A phenylalanine sits on a loop of this target, a prophage protein from Lactococcus, near a short helix and a stretch rich in lysine and arginine. The binder was a nanobody, numbered here straight along its chain. Every structure and every change in binding came from calculation, and none was measured.

The target sequence: MQAKYRGQLVEVWKISHRPIRETWVRHAFEQERLSWNEWNKNVLNFESISGDLALVGDFLIQKDGRRFHVVSRENVQRDLVFIDTEANYKIGN

The starting nanobody: QVQLVESGGGLVQAGDSLTLSCAASGRTDSTYYMGWFRQHPGKEREFVASIDWDDGSTYYADSVKGRFTISRDDVKNMVYLQMNSLKPEDTAVYYCAADDDGGSPLQVSAYDYWGQGTQVTVSS

A model of the two together, with the target as the first chain:
């Protein structure tokens, strides 16, 4: 799904063990840029610019097609503005 | 497949409390979110509250934060909206909704199944 983050268009995935629909997320797991923590299934391992913790229920975002950031579930309503997919069959519009 | 039936609406005074209930028959493990939306006269439906059925995360519109609480009962397949400190601007038809697709928990367009709605009227 897509949203605006600080006015910038980003791809969004709610971190979960549900089937992954987002192609960019599947790709990131295949490339080992994402992995589940072996000791805690609620922790997602990823390379963070700021060293943030990624948990099930948080939102993973991808800026500029390569970098990952995390928006916590507590901050998602403040920090993300989701794009209405019913009105926009083309992504981001 | 999922059938949603709201109850608990009515006429109340400003400052009162009210609990809405939603019975979700036919709900399966594929359900991602359940939520409450409302429609003011002449307006589009707006988000009120939602809950992730799996991890229990809750989301609220700014206008209701601190006053409304969404909860669920997994065994009974029930969703509740506890509404406290009701204001005249809370007057609307309240809808229960369910999402099987995993879109945004905050957006009307993400929800596939809808109840018939229940009227809440808050007089000053």
């Amino acid at each position: 799904m897509q949203a605006k983050y600080r006015g910038q268009l980003v791809e969004v995935w709610k971190i979960s063990h549900r089937p992954i629909r987002e192609t960019w997320v599947r790709h990131a797991f295949e490339q080992e840029r994402l992995s589940w923590n072996e000791w805690n299934k609620n922790v997602l391992n990823f390379e963070s610019i700021s060293g943030d913790l990624a948990l099930v229920g948080d939102f993973l975002i991808q800026k500029d097609g390569r970098r990952f950031h995390v928006v916590s579930r507590e901050n998602v309503q403040r920090d993300l503005v989701f794009i209405d997919t019913e009105a926009n069959y083309k992504i981001g519009n | 497949q999922v059938q949603l039936v709201e109850s608990g609406g009515g006429l109340v005074q400003a400052g009162d409390s009210l609990t809405l209930s939603c019975a979700a028959s036919g709900r399966t493990d594929s359900t991602y979110y359940m939520g409450w939306f409302r429609q003011h006269p002449g307006k589009e439906r707006e988000f009120v509250a939602s809950i992730d059925w799996d991890d229990g995360s809750t989301y609220y519109a700014d206008s209701v934060k601190g006053r409304f609480t969404i909860s669920r009962d997994d065994v009974k397949n029930m969703v509740y909206l506890q509404m406290n400190s009701l204001k005249p601007e809370d007057t609307a038809v309240y809808y229960c909704a369910a999402d099987d697709d995993g879109g945004s928990p905050l957006q009307v367009s993400a929800y596939d199944y809808w109840g018939q709605g229940t009227q809440v009227t808050v007089s000053s």

That phenylalanine, Phe82, lay against Ser104, Leu106 and Gln107 of the binder's CDR3. From CDR2, Asp52 formed salt bridges with the target's Lys14 and Arg18, Asp55 also paired with Lys14, and Tyr59 rested on the target's Phe59, Val76 and Gln77. Each round made substitutions in the best design so far and was compared with it.

## Round 1: S104P

S104P was predicted to weaken binding. The binder's Ser104 had touched the target's Phe82. Proline can suit an aromatic neighbor, but it also restricts the backbone, which this loop may have tolerated poorly. The variant could not be placed reliably, and it was dropped.

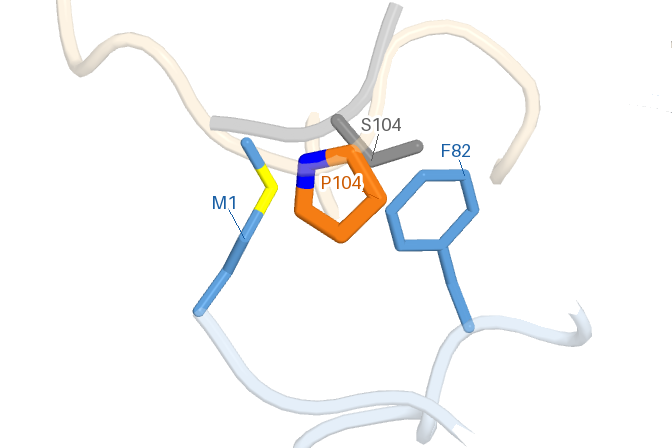
S104P beside the target's Met1 and Phe82, with the old side chain gray, the new one orange and target residues blue. Dashes in these pictures mark polar contacts in a single prediction; only those that persist from model to model count as bonds in the text.

## Round 2: L106S

With L106S, predicted affinity fell sharply. The binder's Leu106 had covered the target's Gln77 and Phe82. No dependable model emerged, but a small, polar serine would probably leave that surface uncovered. Leucine stayed.

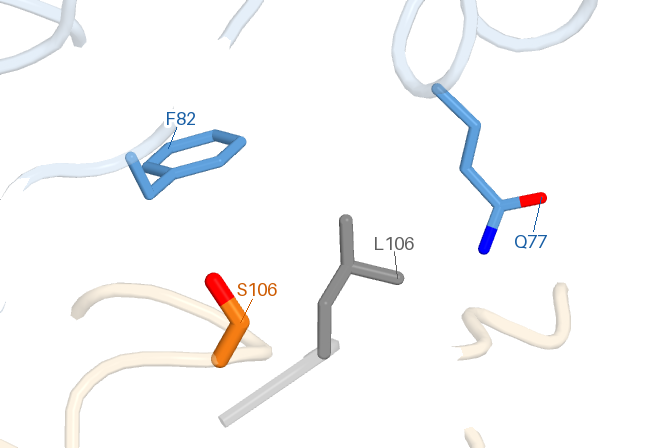
L106S with the target's Gln77 and Phe82.

## Round 3: L106I

L106I was strongly favored by the calculation. Isoleucine kept leucine's contacts with the target's Gln77 and Phe82 and added Val76, suggesting that a similarly greasy but differently branched side chain fitted better. The binder's Tyr59 also traded its hydrogen bond to the target's Lys14 for one to the Gly57 backbone. This became the best design so far.

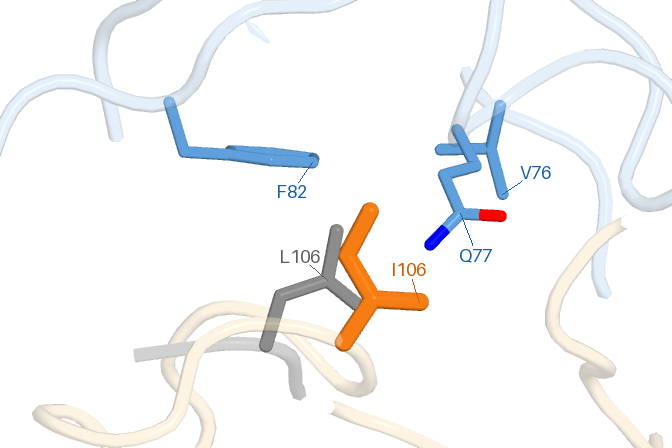
L106I with the target's Val76, Gln77 and Phe82.

## Round 4: G102E

G102E was expected to hurt considerably. Gly102, in CDR3, had only grazed the target's Arg21. An acid near an arginine looks attractive, but no credible arrangement of the complex was found, leaving the loss unexplained. Glycine was kept.

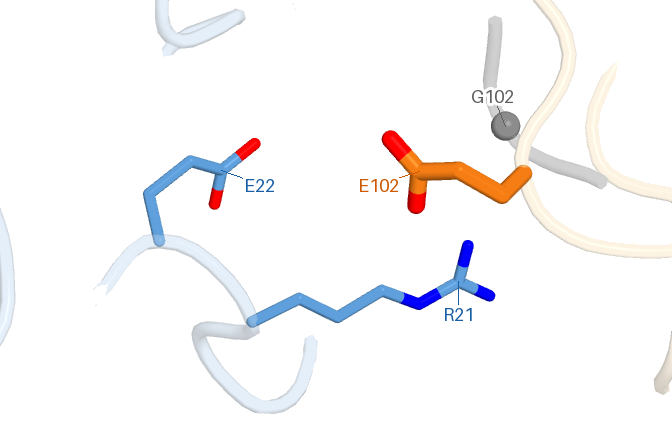
G102E laid onto the earlier pose, near the target's Arg21 and Glu22.

## Round 5: D52K/Y59N

D52K/Y59N was predicted to destabilize the complex severely. Lysine put a positive charge where the binder's Asp52 had paired with the target's Lys14 and Arg18. Asparagine removed the ring that had lain against the target's Phe59 and Arg73. Either could have been responsible, and the pair, with no trustworthy model, was discarded.

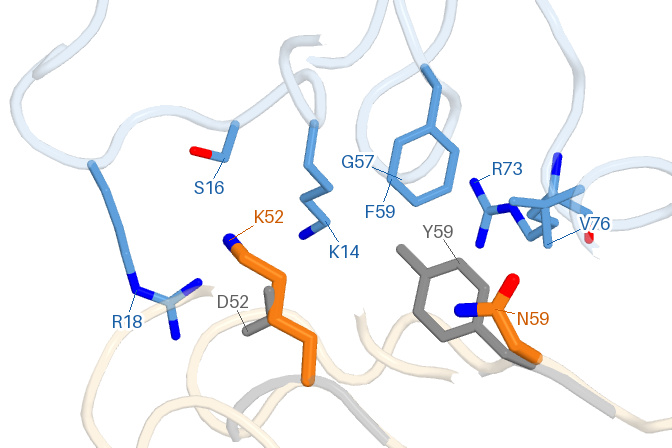
D52K/Y59N laid onto the earlier pose, with the target's Lys14, Arg18, Phe59 and Arg73.

## Round 6: Y32W/G102P

The calculation strongly disfavored Y32W/G102P. In CDR1, tryptophan leaned on the target's Arg18 as tyrosine had, and Pro102 made fuller contact with Arg21 than glycine. The binder's Tyr59 swung from the target's Gly57 back to Lys14. These contacts did not explain the loss, and neither substitution was kept.

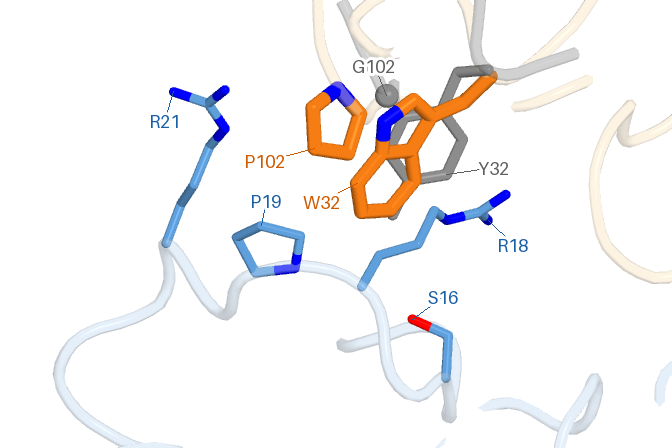
Y32W/G102P with the target's Arg18, Pro19 and Arg21.

## Round 7: S104P/Q107R

S104P/Q107R was predicted to strengthen binding. Pro104 touched the target's Met1 as well as Phe82. Arg107 gave up glutamine's hydrogen bond to the Phe82 backbone but formed a salt bridge with the target's Asp84. The nanobody shifted, and its Asp54 paired with the target's Arg18. Since proline alone had been disfavored, its value apparently depended on context, though arginine was never tried alone. Both were carried forward.

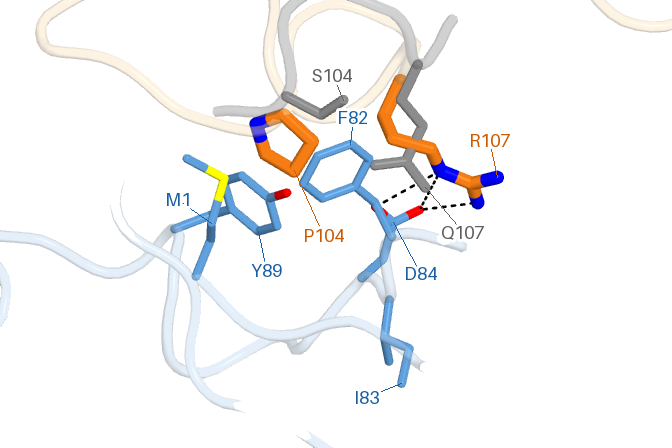
S104P/Q107R with the target's Met1, Phe82 and Asp84.

## Round 8: Y32F/I106F

Predicted affinity dropped steeply with Y32F/I106F. The binder's Phe32 kept tyrosine's contacts with the target's Arg18. Phe106 reached Val76, Gln77 and Phe82, whereas isoleucine in the shifted pose had touched only Phe82. However, the binder's Asp54 lost its salt bridge and Ser109 its hydrogen bond to the target's Asp84. The larger ring may have nudged the interface apart, but it was not tested alone. The pair was dropped.

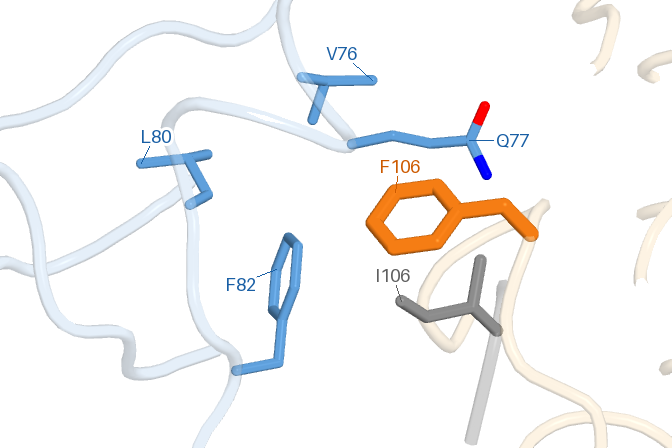
I106F with the target's Val76, Gln77, Leu80 and Phe82.

## Round 9: D52E/D54R

D52E/D54R was expected to weaken binding greatly. Both CDR2 aspartates had paired with the target's Arg18, and Asp52 with Lys14 too. Glutamate kept the charge but lengthened the reach, while arginine probably faced repulsion. The binder's placement became uncertain, and the aspartates stayed.

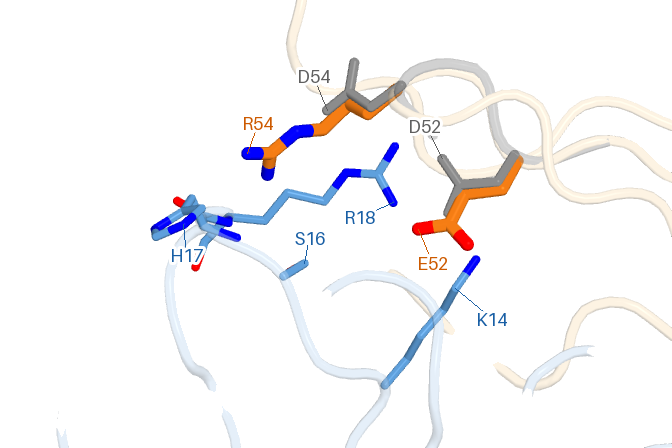
D52E/D54R laid onto the earlier pose, with the target's Lys14 and Arg18.

## Round 10: Y33E/Y59M/S109H

Y33E/Y59M/S109H was heavily disfavored by the calculation. The binder's Tyr33 had touched the target's Lys14, Tyr59 had hydrogen-bonded to that lysine while covering Phe59, Val76 and Gln77, and Ser109 had bonded to Asp84. Methionine offers neither tyrosine's ring nor its hydroxyl, but without a reliable structure the blame could not be divided. None was kept.

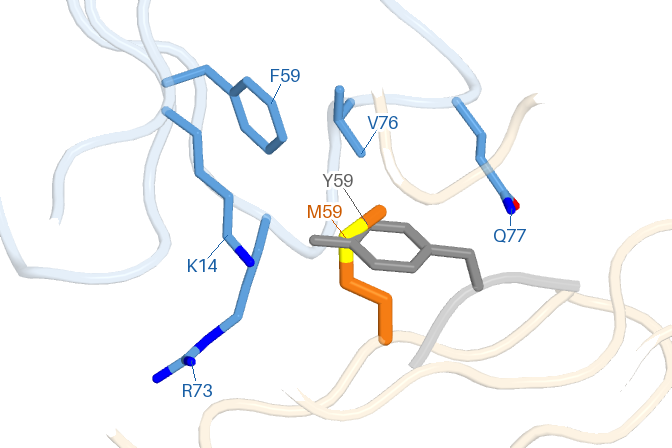
Y59M with the target's Lys14, Phe59, Val76 and Gln77.

## Round 11: Y32K/D52L

For Y32K/D52L, the prediction was a much less stable complex. Both binder positions had contacted the target's Arg18. Lysine brought a like charge toward it, and leucine removed the acid that had paired with it and with Lys14. The charges plausibly no longer matched, though no firm model confirmed this. The variant was set aside.

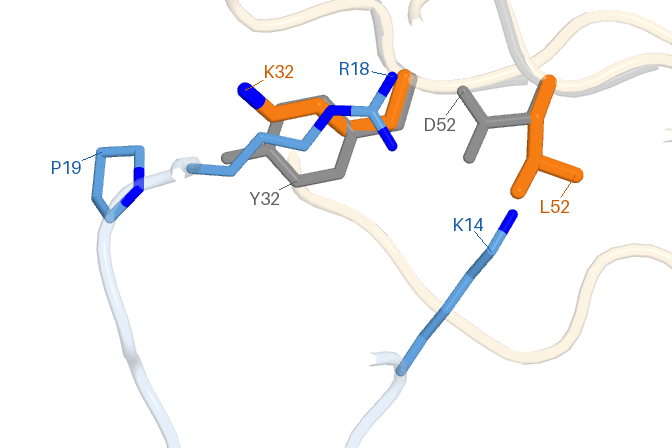
Y32K/D52L laid onto the earlier pose, with the target's Lys14, Arg18 and Pro19.

## Round 12: Y32I

Y32I was expected to hurt. Isoleucine still touched the target's Arg18, but the backbone hydrogen bond to it disappeared. CDR2 rearranged too, with Ser57 switching from the target's Arg73 to Lys14, and Tyr59 from Lys14 to the Gly57 backbone. The new contacts apparently did not repay the lost ones, and tyrosine stayed.

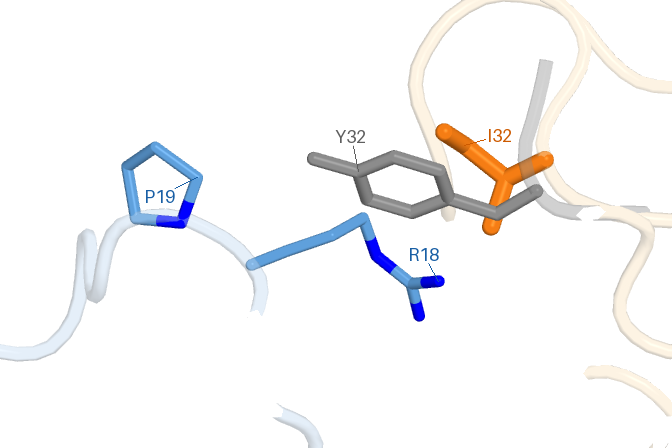
Y32I with the target's Arg18 and Pro19.

## Round 13: G103I

G103I brought a large fall in predicted affinity. Gly103 of CDR3 had just brushed the target's Met1. A bulky, branched residue may have lacked room or distorted the loop, but the model was too uncertain to tell. Glycine remained.

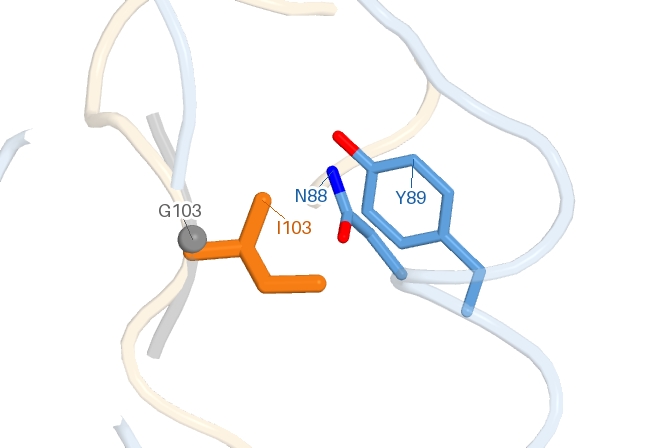
G103I laid onto the earlier pose, near the target's Asn88 and Tyr89.

## Round 14: D101I/P104E/S109A

D101I/P104E/S109A was predicted to destabilize the complex badly. In CDR3, it removed the acid paired with the target's Arg21, put a charge where proline had met Met1 and Phe82, and deleted the hydroxyl bonded to Asp84. Any of these could have mattered. No convincing complex formed in the calculation, and all were dropped.

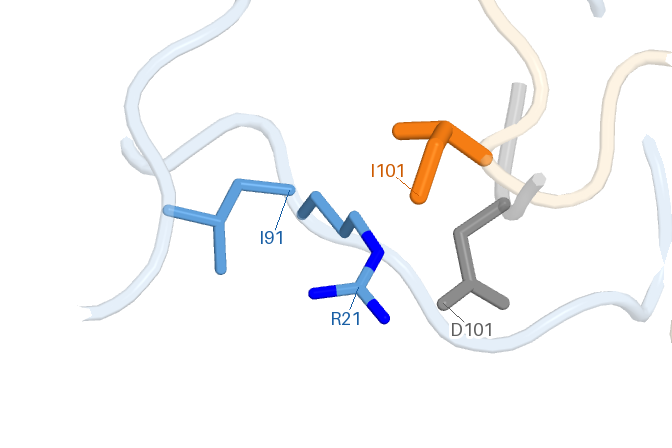
D101I laid onto the earlier pose, with the target's Arg21 and Ile91.

## Round 15: D55S/S57N/I106F

The calculation went strongly against D55S/S57N/I106F. The binder's Asp55 had paired with the target's Lys14, Ser57 had hydrogen-bonded to Arg73, and Ile106 had touched Phe82. Lost charge or added bulk could explain the result, but the variant had no secure placement and was discarded.

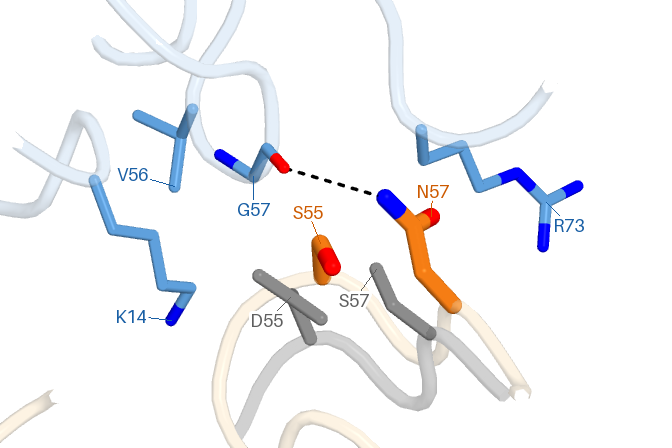
D55S/S57N with the target's Lys14, Val56, Gly57 and Arg73.

## Round 16: Y32I/G102E/R107S

With Y32I/G102E/R107S, predicted affinity rose. The nanobody shifted, and Glu102 formed a salt bridge with the target's Arg18, where glycine had made no steady contact. Ile32 touched that arginine without tyrosine's backbone hydrogen bond. Ser107 gave up the salt bridge to Asp84 and scarcely reached Phe82, while the binder's Tyr59 returned to the target's Gly57 backbone.

Y32I and G102E had each been disfavored alone, G102E in an earlier design. Perhaps the smaller side chains let the binder settle where glutamate could reach Arg18, but no single substitution could be credited. The combination became the best design so far.

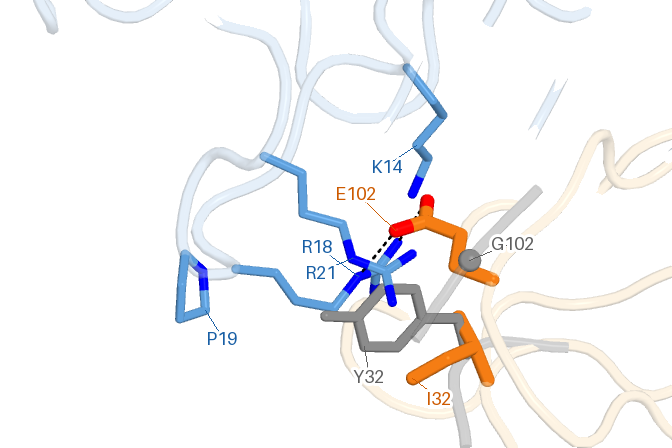
Y32I/G102E with the target's Lys14, Arg18, Pro19 and Arg21.

## Round 17: P104A/P105H

P104A/P105H was predicted to weaken binding substantially. The binder's Pro104 had lain against the target's Met1 and Phe82, and Pro105 against Phe59. Replacing both may have loosened CDR3 and spoiled its nonpolar fit, although no dependable structure showed how. The prolines stayed.

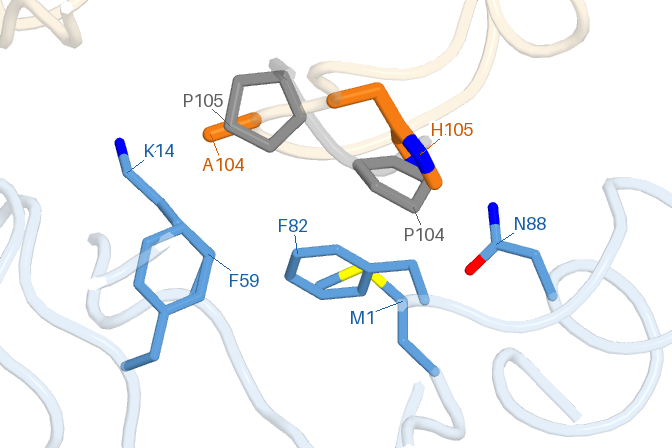
P104A/P105H laid onto the earlier pose, with the target's Met1, Phe59 and Phe82.

## Round 18: Y33K/Y59T/P105T

Y33K/Y59T/P105T was expected to hurt greatly. Lysine placed a positive charge where the binder's Tyr33 had skimmed the target's Lys14 and Arg18. The threonines replaced rings that had both touched the target's Phe59. Repulsion and lost packing were both plausible, but the binder could not be positioned with confidence. The variant was dropped.

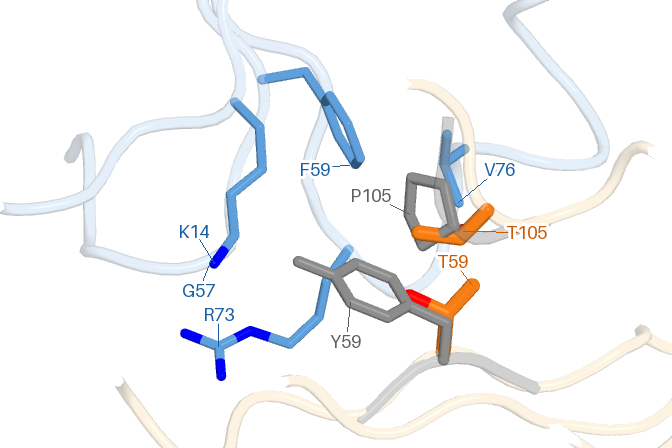
Y59T/P105T laid onto the earlier pose, with the target's Lys14, Gly57, Phe59 and Arg73.

## The design and its target

The best design overall came from round 16 and differed from the start by Y32I/G102E/S104P/L106I/Q107S. Its interface was modelled with confidence, and it was predicted to bind far more strongly than the starting nanobody.

Its sequence: QVQLVESGGGLVQAGDSLTLSCAASGRTDSTIYMGWFRQHPGKEREFVASIDWDDGSTYYADSVKGRFTISRDDVKNMVYLQMNSLKPEDTAVYYCAADDDEGPPISVSAYDYWGQGTQVTVSS

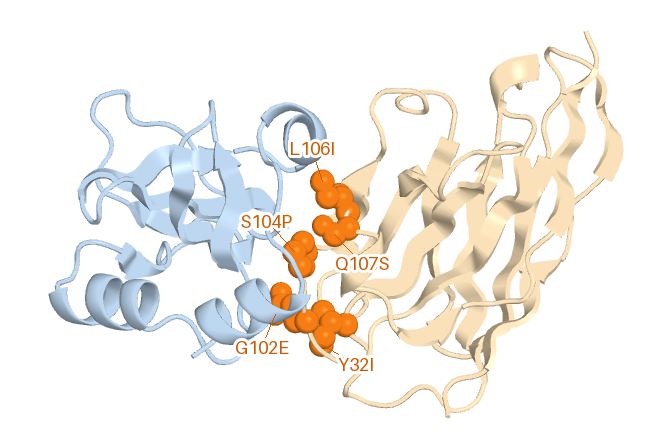
The whole final complex, with the target pale blue, the binder pale orange and the side chains that differ from the start as orange spheres.

The predictions favored acids facing the target's basic residues: the binder's Asp52 and Asp55 at Lys14, Asp52, Asp54 and Glu102 at Arg18, and Asp101 at Arg21. Beside these, they favored close nonpolar contact, with Pro104 against the target's Met1 and Phe82, Pro105 and Tyr59 against its Phe59, and Ile106 against Val76, Gln77 and Phe82. The clearest evidence concerned position 106, where a medium-sized, branched, hydrophobic side chain was preferred, and isoleucine was predicted to do much better than leucine.

The calculations argued against serine at binder position 106 and bulk at 103. They also disfavored every variant that added positive charge near Lys14 and Arg18, replaced Tyr59 or put phenylalanine at 106, though those changes always came with others. Ile32, Glu102 and Pro104 were favored only in combination, so they are best treated as parts of one predicted fit and not as gains that would transfer singly.